# Fitting an antibody to a Fusarium CBM-cenC protein

How can an antibody grip a surface where aromatic rings lie beside charged and polar groups? Rings offer broad nonpolar contact, but a polar group taken out of water generally needs a new partner. The CBM-cenC domain-containing protein of Fusarium oxysporum poses this problem to an antibody Fv. Every structure and binding outcome here comes from computation, not measurement.

Target sequence: MSVSIKSDLAHTGFHSAYWSITNTAQNGYIEQTVTLEQRQLYSLTYWWYIDEDQQPQNFQDCYIGVEQRSVDDSGAYFPDFLQLETPLPLKTWTKQDITFNSETISPAVMKFSIRCLTNAGSGLRIVIDDIHLSKKA

Starting Fv: VH: EVQLVQSGAEVKKPGSSVKVSCKASGYTFTDDYIHWVRQAPGQGLEWIGYIKPDSGYTKYAQKFQGRVTLTSDKSTSTAYMELSSLRSEDTAVYYCARDERGTHYLDVWGQGTTVTVSS VL: DIQMTQSPSSLSASVGDRVTITCRASEHEFAIGSWYQQKPGKVPKLLIYNFLILEEGVPSRFSGSGSGTDFTLTISSLQPEDVATYYCQHFYEGTWTFGQGTRLEIK

Co-folded model of the target and the binder:
Amino acid sequence: MSVSIKSDLAHTGFHSAYWSITNTAQNGYIEQTVTLEQRQLYSLTYWWYIDEDQQPQNFQDCYIGVEQRSVDDSGAYFPDFLQLETPLPLKTWTKQDITFNSETISPAVMKFSIRCLTNAGSGLRIVIDDIHLSKKA
Amino acid sequence: EVQLVQSGAEVKKPGSSVKVSCKASGYTFTDDYIHWVRQAPGQGLEWIGYIKPDSGYTKYAQKFQGRVTLTSDKSTSTAYMELSSLRSEDTAVYYCARDERGTHYLDVWGQGTTVTVSS
Amino acid sequence: DIQMTQSPSSLSASVGDRVTITCRASEHEFAIGSWYQQKPGKVPKLLIYNFLILEEGVPSRFSGSGSGTDFTLTISSLQPEDVATYYCQHFYEGTWTFGQGTRLEIK
């Protein structure tokens, strides 16, 4: 399993984050350190896309996890923990739009991870793009 | 304003089946998950499974696989749990509960349905 | 294989005491932890979700801490109305698990 940048699949622009998942072990993520005002509401949006022509065999229970973790690793939680439902929306961009409270965790590492429960032997390709984070008014 | 209202108490014989309903109101039924959880007398909470009404997707706890069926009716905003081959140890209060948008915690609970299995 | 251990199974404390209840799981990757309160004869009620976030209307004397495999519910100053059984709940890799419960009583 790996995460890479792809130039031929993007929602907007030229590049996206691309997961190739082949087993239950998670071994790839993307992350960015941000400074948030504490105890404030934030909007997080991102788009995801299943780069498969057929429903994947041997896959169940896939999740996109968005973690907010303190830079000193003293606390964390998940602003989003999206279950990808079967049948998956193949070759279709789907928007995720959430509101979350920043709590007391800032500065924070915002980390995107994908994890699927699989029976070995097949891959699932998932793309994430257009991640936007903004404070709500 | 969000409510889950369950069907009434049931008395059943061993070997039979029971079907409990859970009517949702105050939210968009197809946006969320409905879970079923039971509690035997004097015991803790035990997860049975969930359904996503939008897709009909279900997941069951291993203990109940093969005996439980979860369904829903989008037109009436109602979820159903059917448990077959009933035994005396299935005597419990059965709750439905909402998992808003798949956040993996249960924010609204139904009032519970007592199912008694006795001869 | 995930084992959930909630400690203690029962607890007797005085009004004003600080009360701590813990949950331990064997694996913490991609996990969401929550706490529920069940008063005698009532349905369970969500108190804390996502390890640390108070549900709307829950008194500020309740707090959650920890993440992953070890998370804790704290009542900073126990009140008479807090008599209940408390359950942790853990979600990990498609599996939903409740702790066995902690019965809290007033001395």
């Amino acid at each position: 399993m790996s995460v890479s940048i792809k130039s031929d699949l993007a929602h907007t622009g030229f590049h996206s984050a691309y997961w190739s998942i082949t087993n239950t072990a998670q071994n790839g993520y993307i992350e960015q350190t941000v400074t948030l005002e504490q105890r404030q509401l934030y909007s997080l949006t991102y788009w995801w896309y299943i780069d498969e022509d057929q429903q994947p065999q041997n896959f169940q229970d896939c999740y996109i996890g968005v973690e907010q973790r303190s830079v000193d690793d003293s606390g964390a939680y998940f602003p989003d923990f999206l279950q990808l439902e079967t049948p998956l929306p193949l070759k279709t961009w789907t928007k995720q739009d959430i509101t979350f409270n920043s709590e007391t965790i800032s500065p924070a590492v915002m980390k995107f991870s994908i994890r699927c429960l699989t029976n070995a032997g097949s891959g699932l390709r998932i793309v994430i793009d257009d991640i936007h984070l903004s404070k709500k008014a | 304003e969000v409510q889950l209202v369950q069907s009434g108490a049931e008395v059943k014989k061993p070997g039979s089946s029971v079907k409990v309903s859970c009517k949702a109101s105050g939210y968009t039924f197809t946006d969320d998950y409905i879970h079923w959880v039971r509690q035997a007398p004097g015991q803790g909470l035990e997860w049975i499974g969930y359904i996503k009404p939008d897709s009909g997707y279900t997941k069951y706890a291993q203990k109940f696989q093969g005996r439980v069926t979860l369904t829903s009716d989008k037109s009436t905003s109602t979820a159903y749990m059917e448990l077959s081959s009933l035994r005396s140890e299935d005597t419990a209060v059965y709750y439905c509960a909402r998992d808003e948008r798949g956040t993996h915690y249960l924010d609204v609970w139904g009032q519970g349905t007592t199912v008694t299995v006795s001869s | 294989d995930i084992q959930m251990t909630q400690s203690p199974s029962s607890l007797s404390a005085s009004v004003g005491d600080r009360v701590t209840i813990t949950c331990r799981a064997s694996e913490h990757e991609f996990a969401i932890g929550s706490w529920y309160q069940q008063k005698p004869g009532k349905v369970p009620k969500l108190l804390i979700y996502n390890f640390l976030i108070l549900e709307e209307g829950v008194p500020s004397r309740f707090s959650g801490s920890g993440s992953g495999t070890d998370f804790t519910l704290t009542i900073s100053s126990l009140q008479p109305e807090d008599v209940a059984t408390y359950y942790c709940q853990h979600f990990y890799e498609g599996t939903w698990t409740f702790g066995q419960g902690t019965r809290l009583e007033i001395k």

Numbering is sequential along each chain. Each variant is built on and compared with the template, the best design so far, beginning with the starting Fv.

## 1. Heavy H104Y, light A31S and light I32V

Heavy H104 packs against target Y63 and F81 and hydrogen-bonds to the F81 backbone. Light I32 rests on target F78 and F81, which light A31 only grazes. What happens when all three change?

Predicted affinity decreases sharply, and the template stays. No reliable bound structure emerges. The shorter valine may pack less well against the phenylalanines, but no single substitution can be blamed.

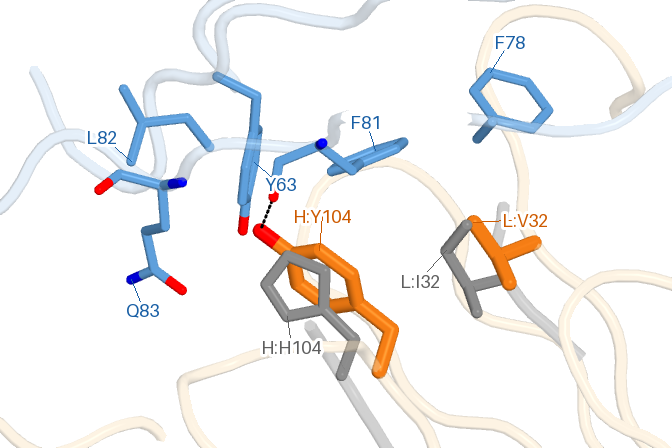
Heavy H104Y and light I32V near target Y63, F78 and F81, with old side chains gray, new ones orange and target residues blue. In every panel, a dashed line is a polar contact in that particular model; the text goes by what most predictions agree on, which may be fewer bonds.

## 2. Light N50I

Light N50 lies against target Y77 and F78 and hydrogen-bonds to the F78 backbone. How does isoleucine compare?

Predicted binding is much weaker, with no dependable pose, so the template is kept. Isoleucine's side chain cannot hydrogen-bond, which suggests that this spot needs asparagine's amide despite its aromatic surroundings.

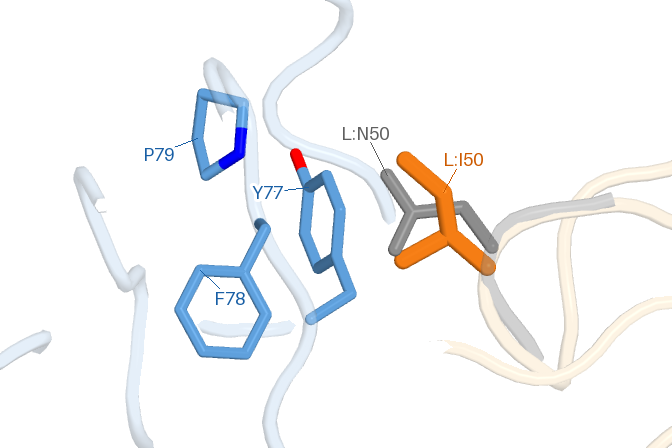
Light N50I beside target Y77 and F78, with the variant overlaid on the template's pose.

## 3. Light E93L

Light E93 forms a salt bridge with target R115. What follows from exchanging it for leucine?

Predicted affinity increases greatly, and this variant becomes the template. Leucine packs against target Y63, R115 and L117. Elsewhere, heavy Y33 gains a hydrogen bond to target Q83, and light F51 settles against target F78. A tyrosine ring, a leucine and arginine's hydrocarbon stem probably make a patch that rewards nonpolar packing more than charge pairing.

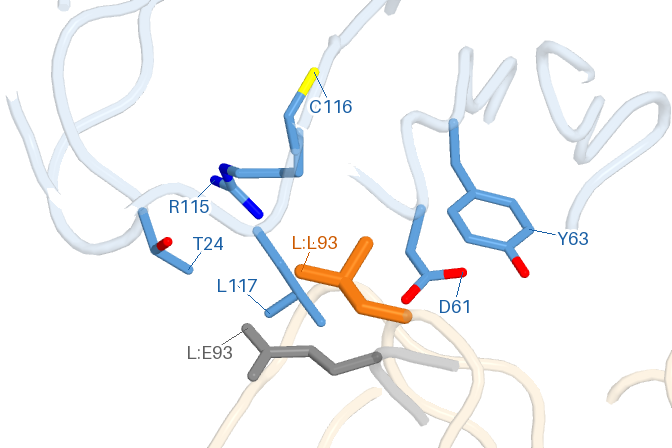
Light E93L among target Y63, R115 and L117.

## 4. Heavy Y57R, H104Y and Y105A

Heavy Y57 hydrogen-bonds to target D61, heavy H104 contacts target Y63 and F81, and heavy Y105 has no consistent partner. How does this combination rank?

It ranks higher, and all three substitutions enter the template. R57 forms a salt bridge with target D61, while heavy K59 loses its own. Y104 keeps histidine's packing and backbone hydrogen bond, and A105 stays uninvolved. The arginine or the larger ring could contribute, but their effects are not separated. H104Y's presence here points to the light substitutions as the trouble in variant 1, although the template differs.

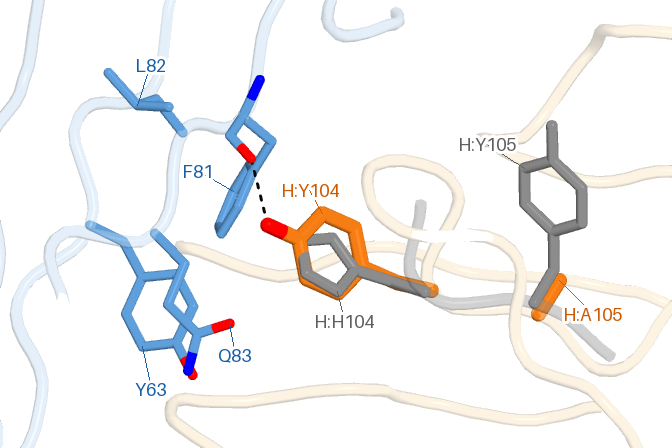
Heavy H104Y and Y105A, shown with target Y63 and F81.

## 5. Heavy Y50H, light F30Y and light L52A

Heavy Y50 now only brushes target D61. Light F30 nestles among target Y63, G65, F81, S113 and R115, and light L52 meets target Y77 and E103. What do these substitutions do together?

Predicted affinity decreases steeply, and the variant is dropped. Its placement on the target is uncertain. An added hydroxyl may crowd light position 30, and alanine offers less packing surface than leucine, but neither idea is tested alone.

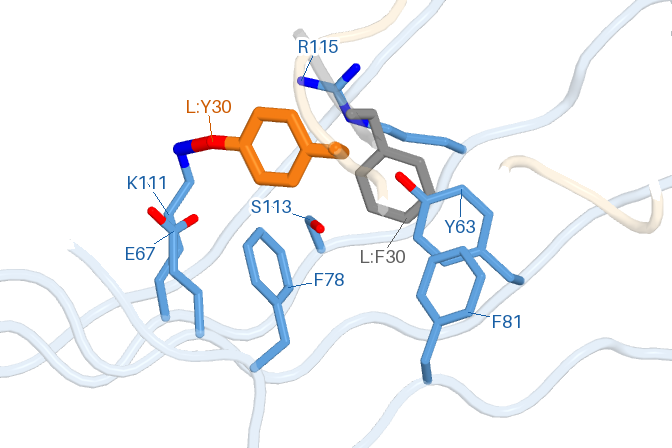
Light F30Y amid target Y63, F81, S113 and R115.

## 6. Heavy K59R

Heavy K59 makes only marginal contact with target L117. Does a different positive side chain matter?

Predicted binding is essentially unchanged, so lysine stays. Arginine hydrogen-bonds to target Q60, while light L93 loses contact with target L117. These shifts may offset each other, or both may matter little.

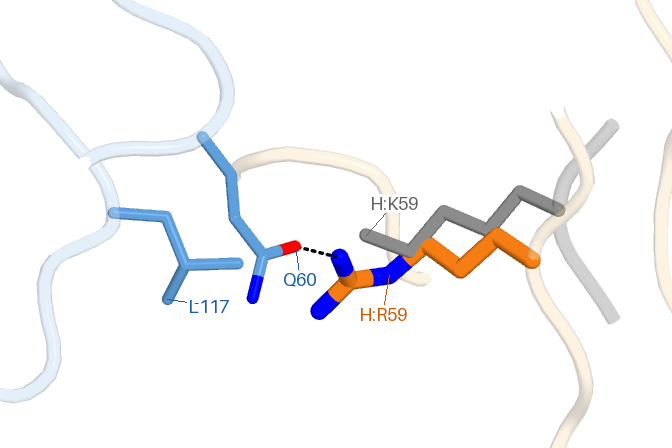
Heavy K59R with target Q60 and L117.

## 7. Light F51W, F91Y and L93W

Light F51 packs on target F78, light F91 on target Y63, and light L93 on target Y63, R115 and L117. What is the effect of enlarging all three?

The change is expected to hurt badly, and the template stands. W51 merely skims target A76. Y91 hydrogen-bonds to target Y63 and packs on F81, while W93 keeps R115 and L117. Neither W93 nor heavy Y104 packs on target Y63, so the extra bulk may disrupt the fit around that ring.

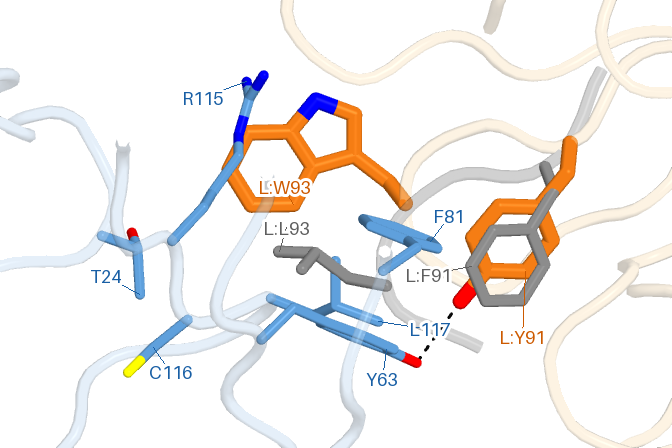
Light L93W and F91Y near target Y63, F81, R115 and L117.

## 8. Light Y92H

Light Y92 scarcely reaches target T24. How does histidine fare here?

The variant ranks about level with the template and is not adopted. Histidine only grazes target R115, and light L93 loses its contact with target L117. Neither ring at position 92 engages the target much, which probably explains the indifference.

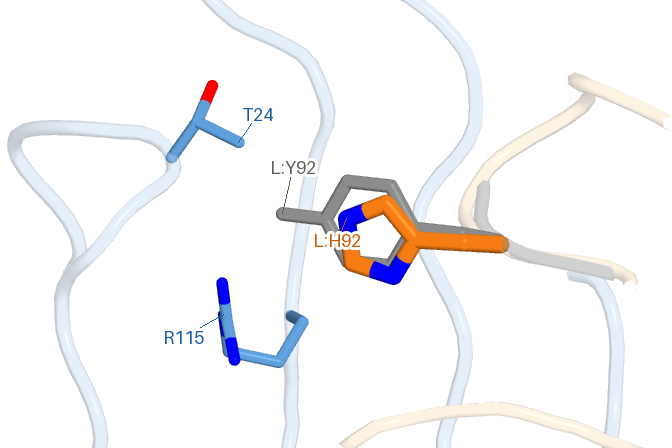
Light Y92H with target T24 and R115.

## 9. Heavy K52F

Heavy K52 makes glancing contact with target E85. What happens when a ring replaces its charge?

Predicted affinity holds steady, and lysine is retained. Phenylalanine is just as loosely engaged with E85. Heavy R57 gains a salt bridge to target E85 and heavy K59 one to target D61, without apparent benefit, perhaps because water competes for these charges.

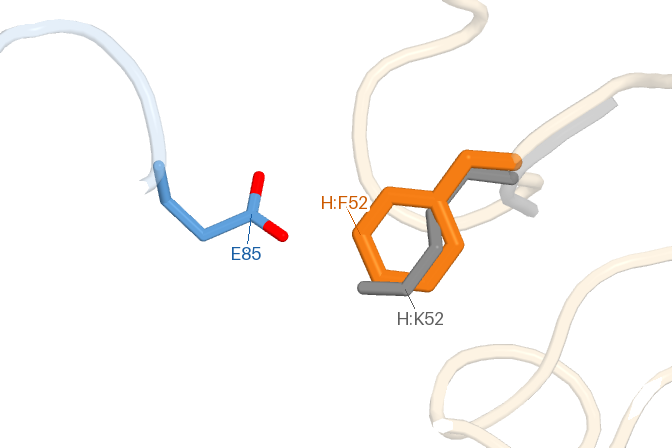
Heavy K52F beside target E85.

## 10. Heavy Y50F, light I32F and light L93V

Heavy Y50 brushes target D61, light I32 packs against target F78 and F81, and light L93 covers target Y63, R115 and L117. How does this set of nonpolar replacements perform?

Predicted binding is far weaker, leaving the template in place. No trustworthy pose is found. Phenylalanine may be too bulky at light 32, or valine too short at light 93, though the lost heavy Y50 hydroxyl cannot be excluded.

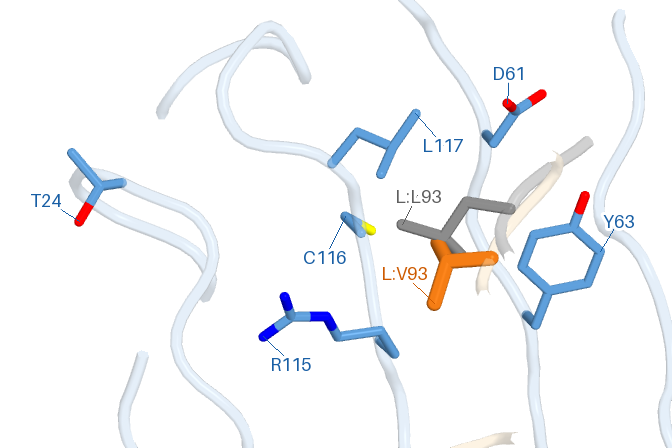
Light L93V near target Y63, R115 and L117.

## 11. Light F51Y

Light F51 leans on target F78. What difference does a hydroxyl make?

It makes little difference to predicted affinity, and phenylalanine remains. Tyrosine preserves the F78 packing, presumably because the ring is the same. Heavy K59 regains its salt bridge to target D61, and light L93 slips off target L117.

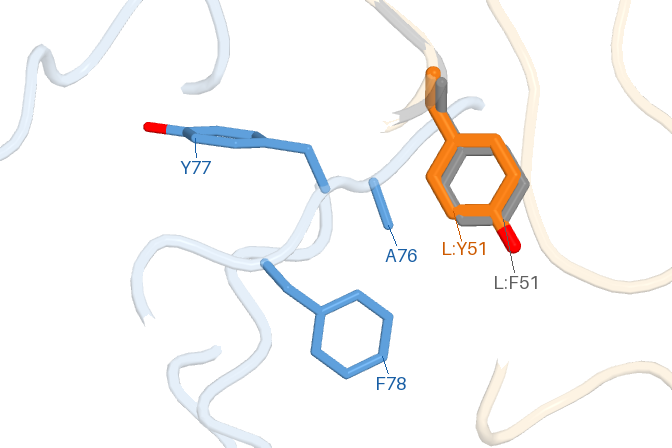
Light F51Y alongside target A76, Y77 and F78.

## 12. Heavy R57Y, heavy Y104L and light I32N

Heavy R57 pairs with target D61. Heavy Y104 packs on target Y63 and F81 and hydrogen-bonds to the F81 backbone, while light I32 meets target F78 and F81. Where do these substitutions leave the design?

It ranks much lower and is discarded. Y57 packs on target Q60 and hydrogen-bonds to D61, with which heavy K59 again forms a salt bridge. L104 keeps only the F81 packing, and N32 hardly reaches either phenylalanine. Poorer coverage of the target's rings and the lost backbone bond are plausible causes.

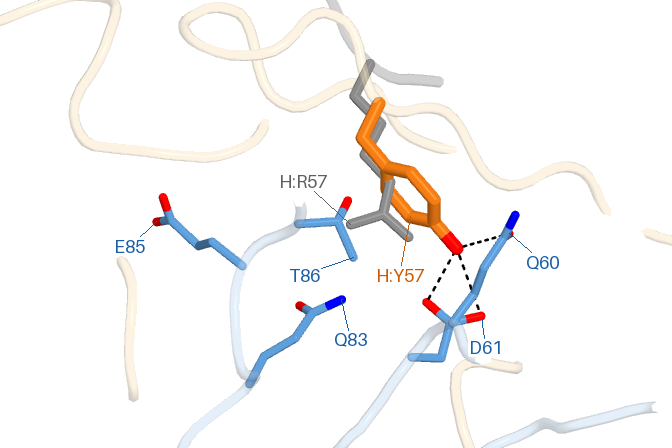
Heavy R57Y near target Q60 and D61.

## 13. Light N50D

Light N50 contacts target Y77 and F78, including the F78 backbone. How does the similarly shaped aspartate compare?

Predicted affinity decreases drastically, so asparagine stays. The model yields no convincing complex. Aspartate adds a negative charge and, like isoleucine, lacks a side-chain hydrogen-bond donor. Both results fit the idea that asparagine donates to the F78 backbone carbonyl.

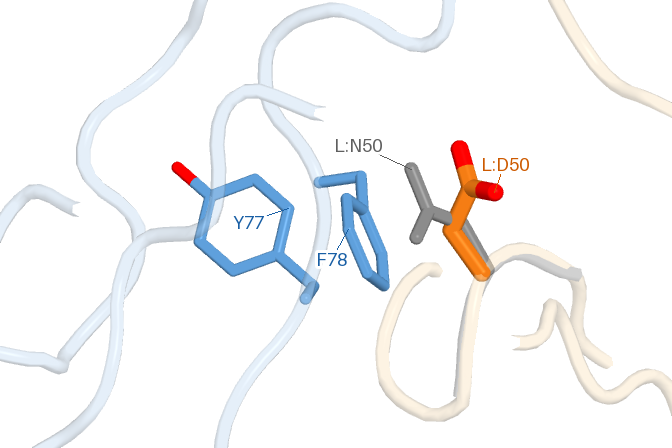
Light N50D beside target Y77 and F78, with the variant superimposed on the template's pose.

## 14. Heavy R57S

Heavy R57 forms a salt bridge with target D61. What does a small, neutral serine do in its place?

Predicted binding stays about the same, and the template is unchanged. Serine makes no lasting contact, but heavy K59 takes over the bridge to D61. Arginine therefore looks dispensable, perhaps because its neighbor can stand in.

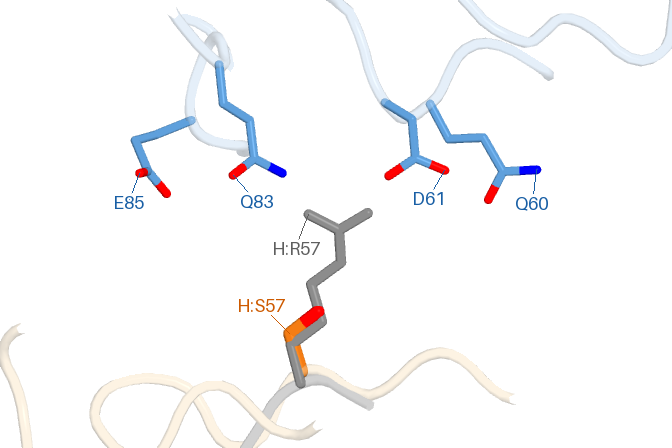
Heavy R57S near target Q60 and D61.

## 15. Heavy Y33I

Heavy Y33 hydrogen-bonds to target Q83. What results from putting isoleucine here?

The ranking hardly moves, and tyrosine is kept. Isoleucine finds no stable partner. Heavy K52 now hydrogen-bonds to target Q83, and heavy K59 replaces heavy R57 at target D61. This polar region seems able to swap partners at little cost.

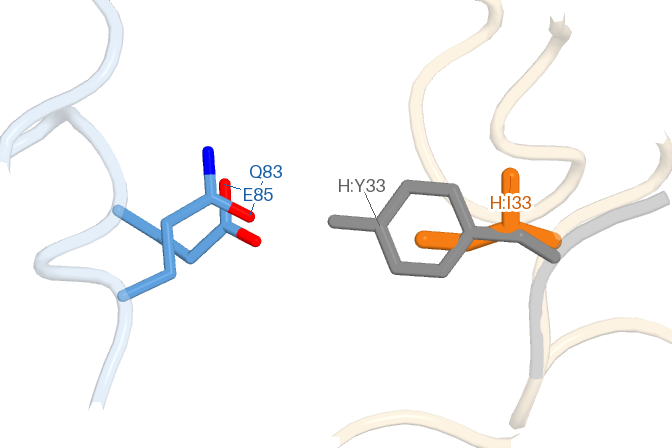
Heavy Y33I with target Q83 and E85.

## What this target wants

The best design is variant 4, carrying light E93L and heavy Y57R, H104Y and Y105A. It ranks far higher than the starting Fv, and its interface is modelled with confidence.

Final Fv: VH: EVQLVQSGAEVKKPGSSVKVSCKASGYTFTDDYIHWVRQAPGQGLEWIGYIKPDSGRTKYAQKFQGRVTLTSDKSTSTAYMELSSLRSEDTAVYYCARDERGTYALDVWGQGTTVTVSS VL: DIQMTQSPSSLSASVGDRVTITCRASEHEFAIGSWYQQKPGKVPKLLIYNFLILEEGVPSRFSGSGSGTDFTLTISSLQPEDVATYYCQHFYLGTWTFGQGTRLEIK

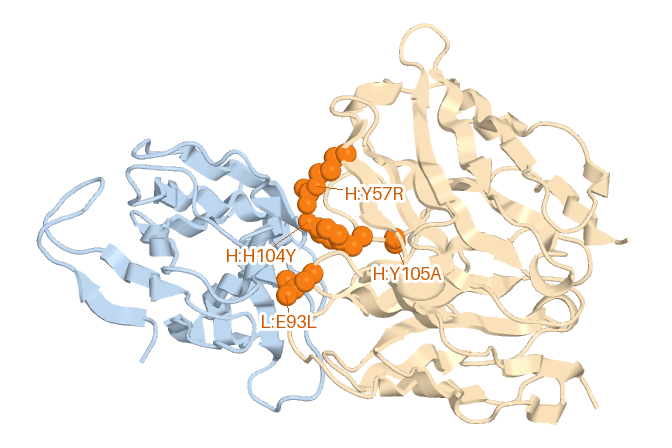
The final complex, with the target pale blue, the binder pale orange and side chains that differ from the start as orange spheres.

The predictions favor close packing around target Y63, F78 and F81. The clearest preferences are leucine over glutamate at light 93, facing target Y63, R115 and L117, and asparagine at light 50, hydrogen-bonded to the target F78 backbone.

Judging from contacts and combined substitutions, they also favor phenylalanines at light 30 and 91, isoleucine at light 32, leucine at light 52, and a hydrogen-bonding ring such as tyrosine at heavy 104. Light 51 accepts phenylalanine or tyrosine. Framework residue light S67 hydrogen-bonds to target R69 and packs on target A76, but its importance is untested.

Heavy 33, 52, 57 and 59, near target D61, Q83 and E85, each tolerate the single substitution tried, as does light 92. Extra salt bridges there bring no clear predicted gain. The predictions argue against replacing the light N50 amide, and against combinations that enlarge, shrink or add polarity to the light-chain side chains fitted against the target's rings.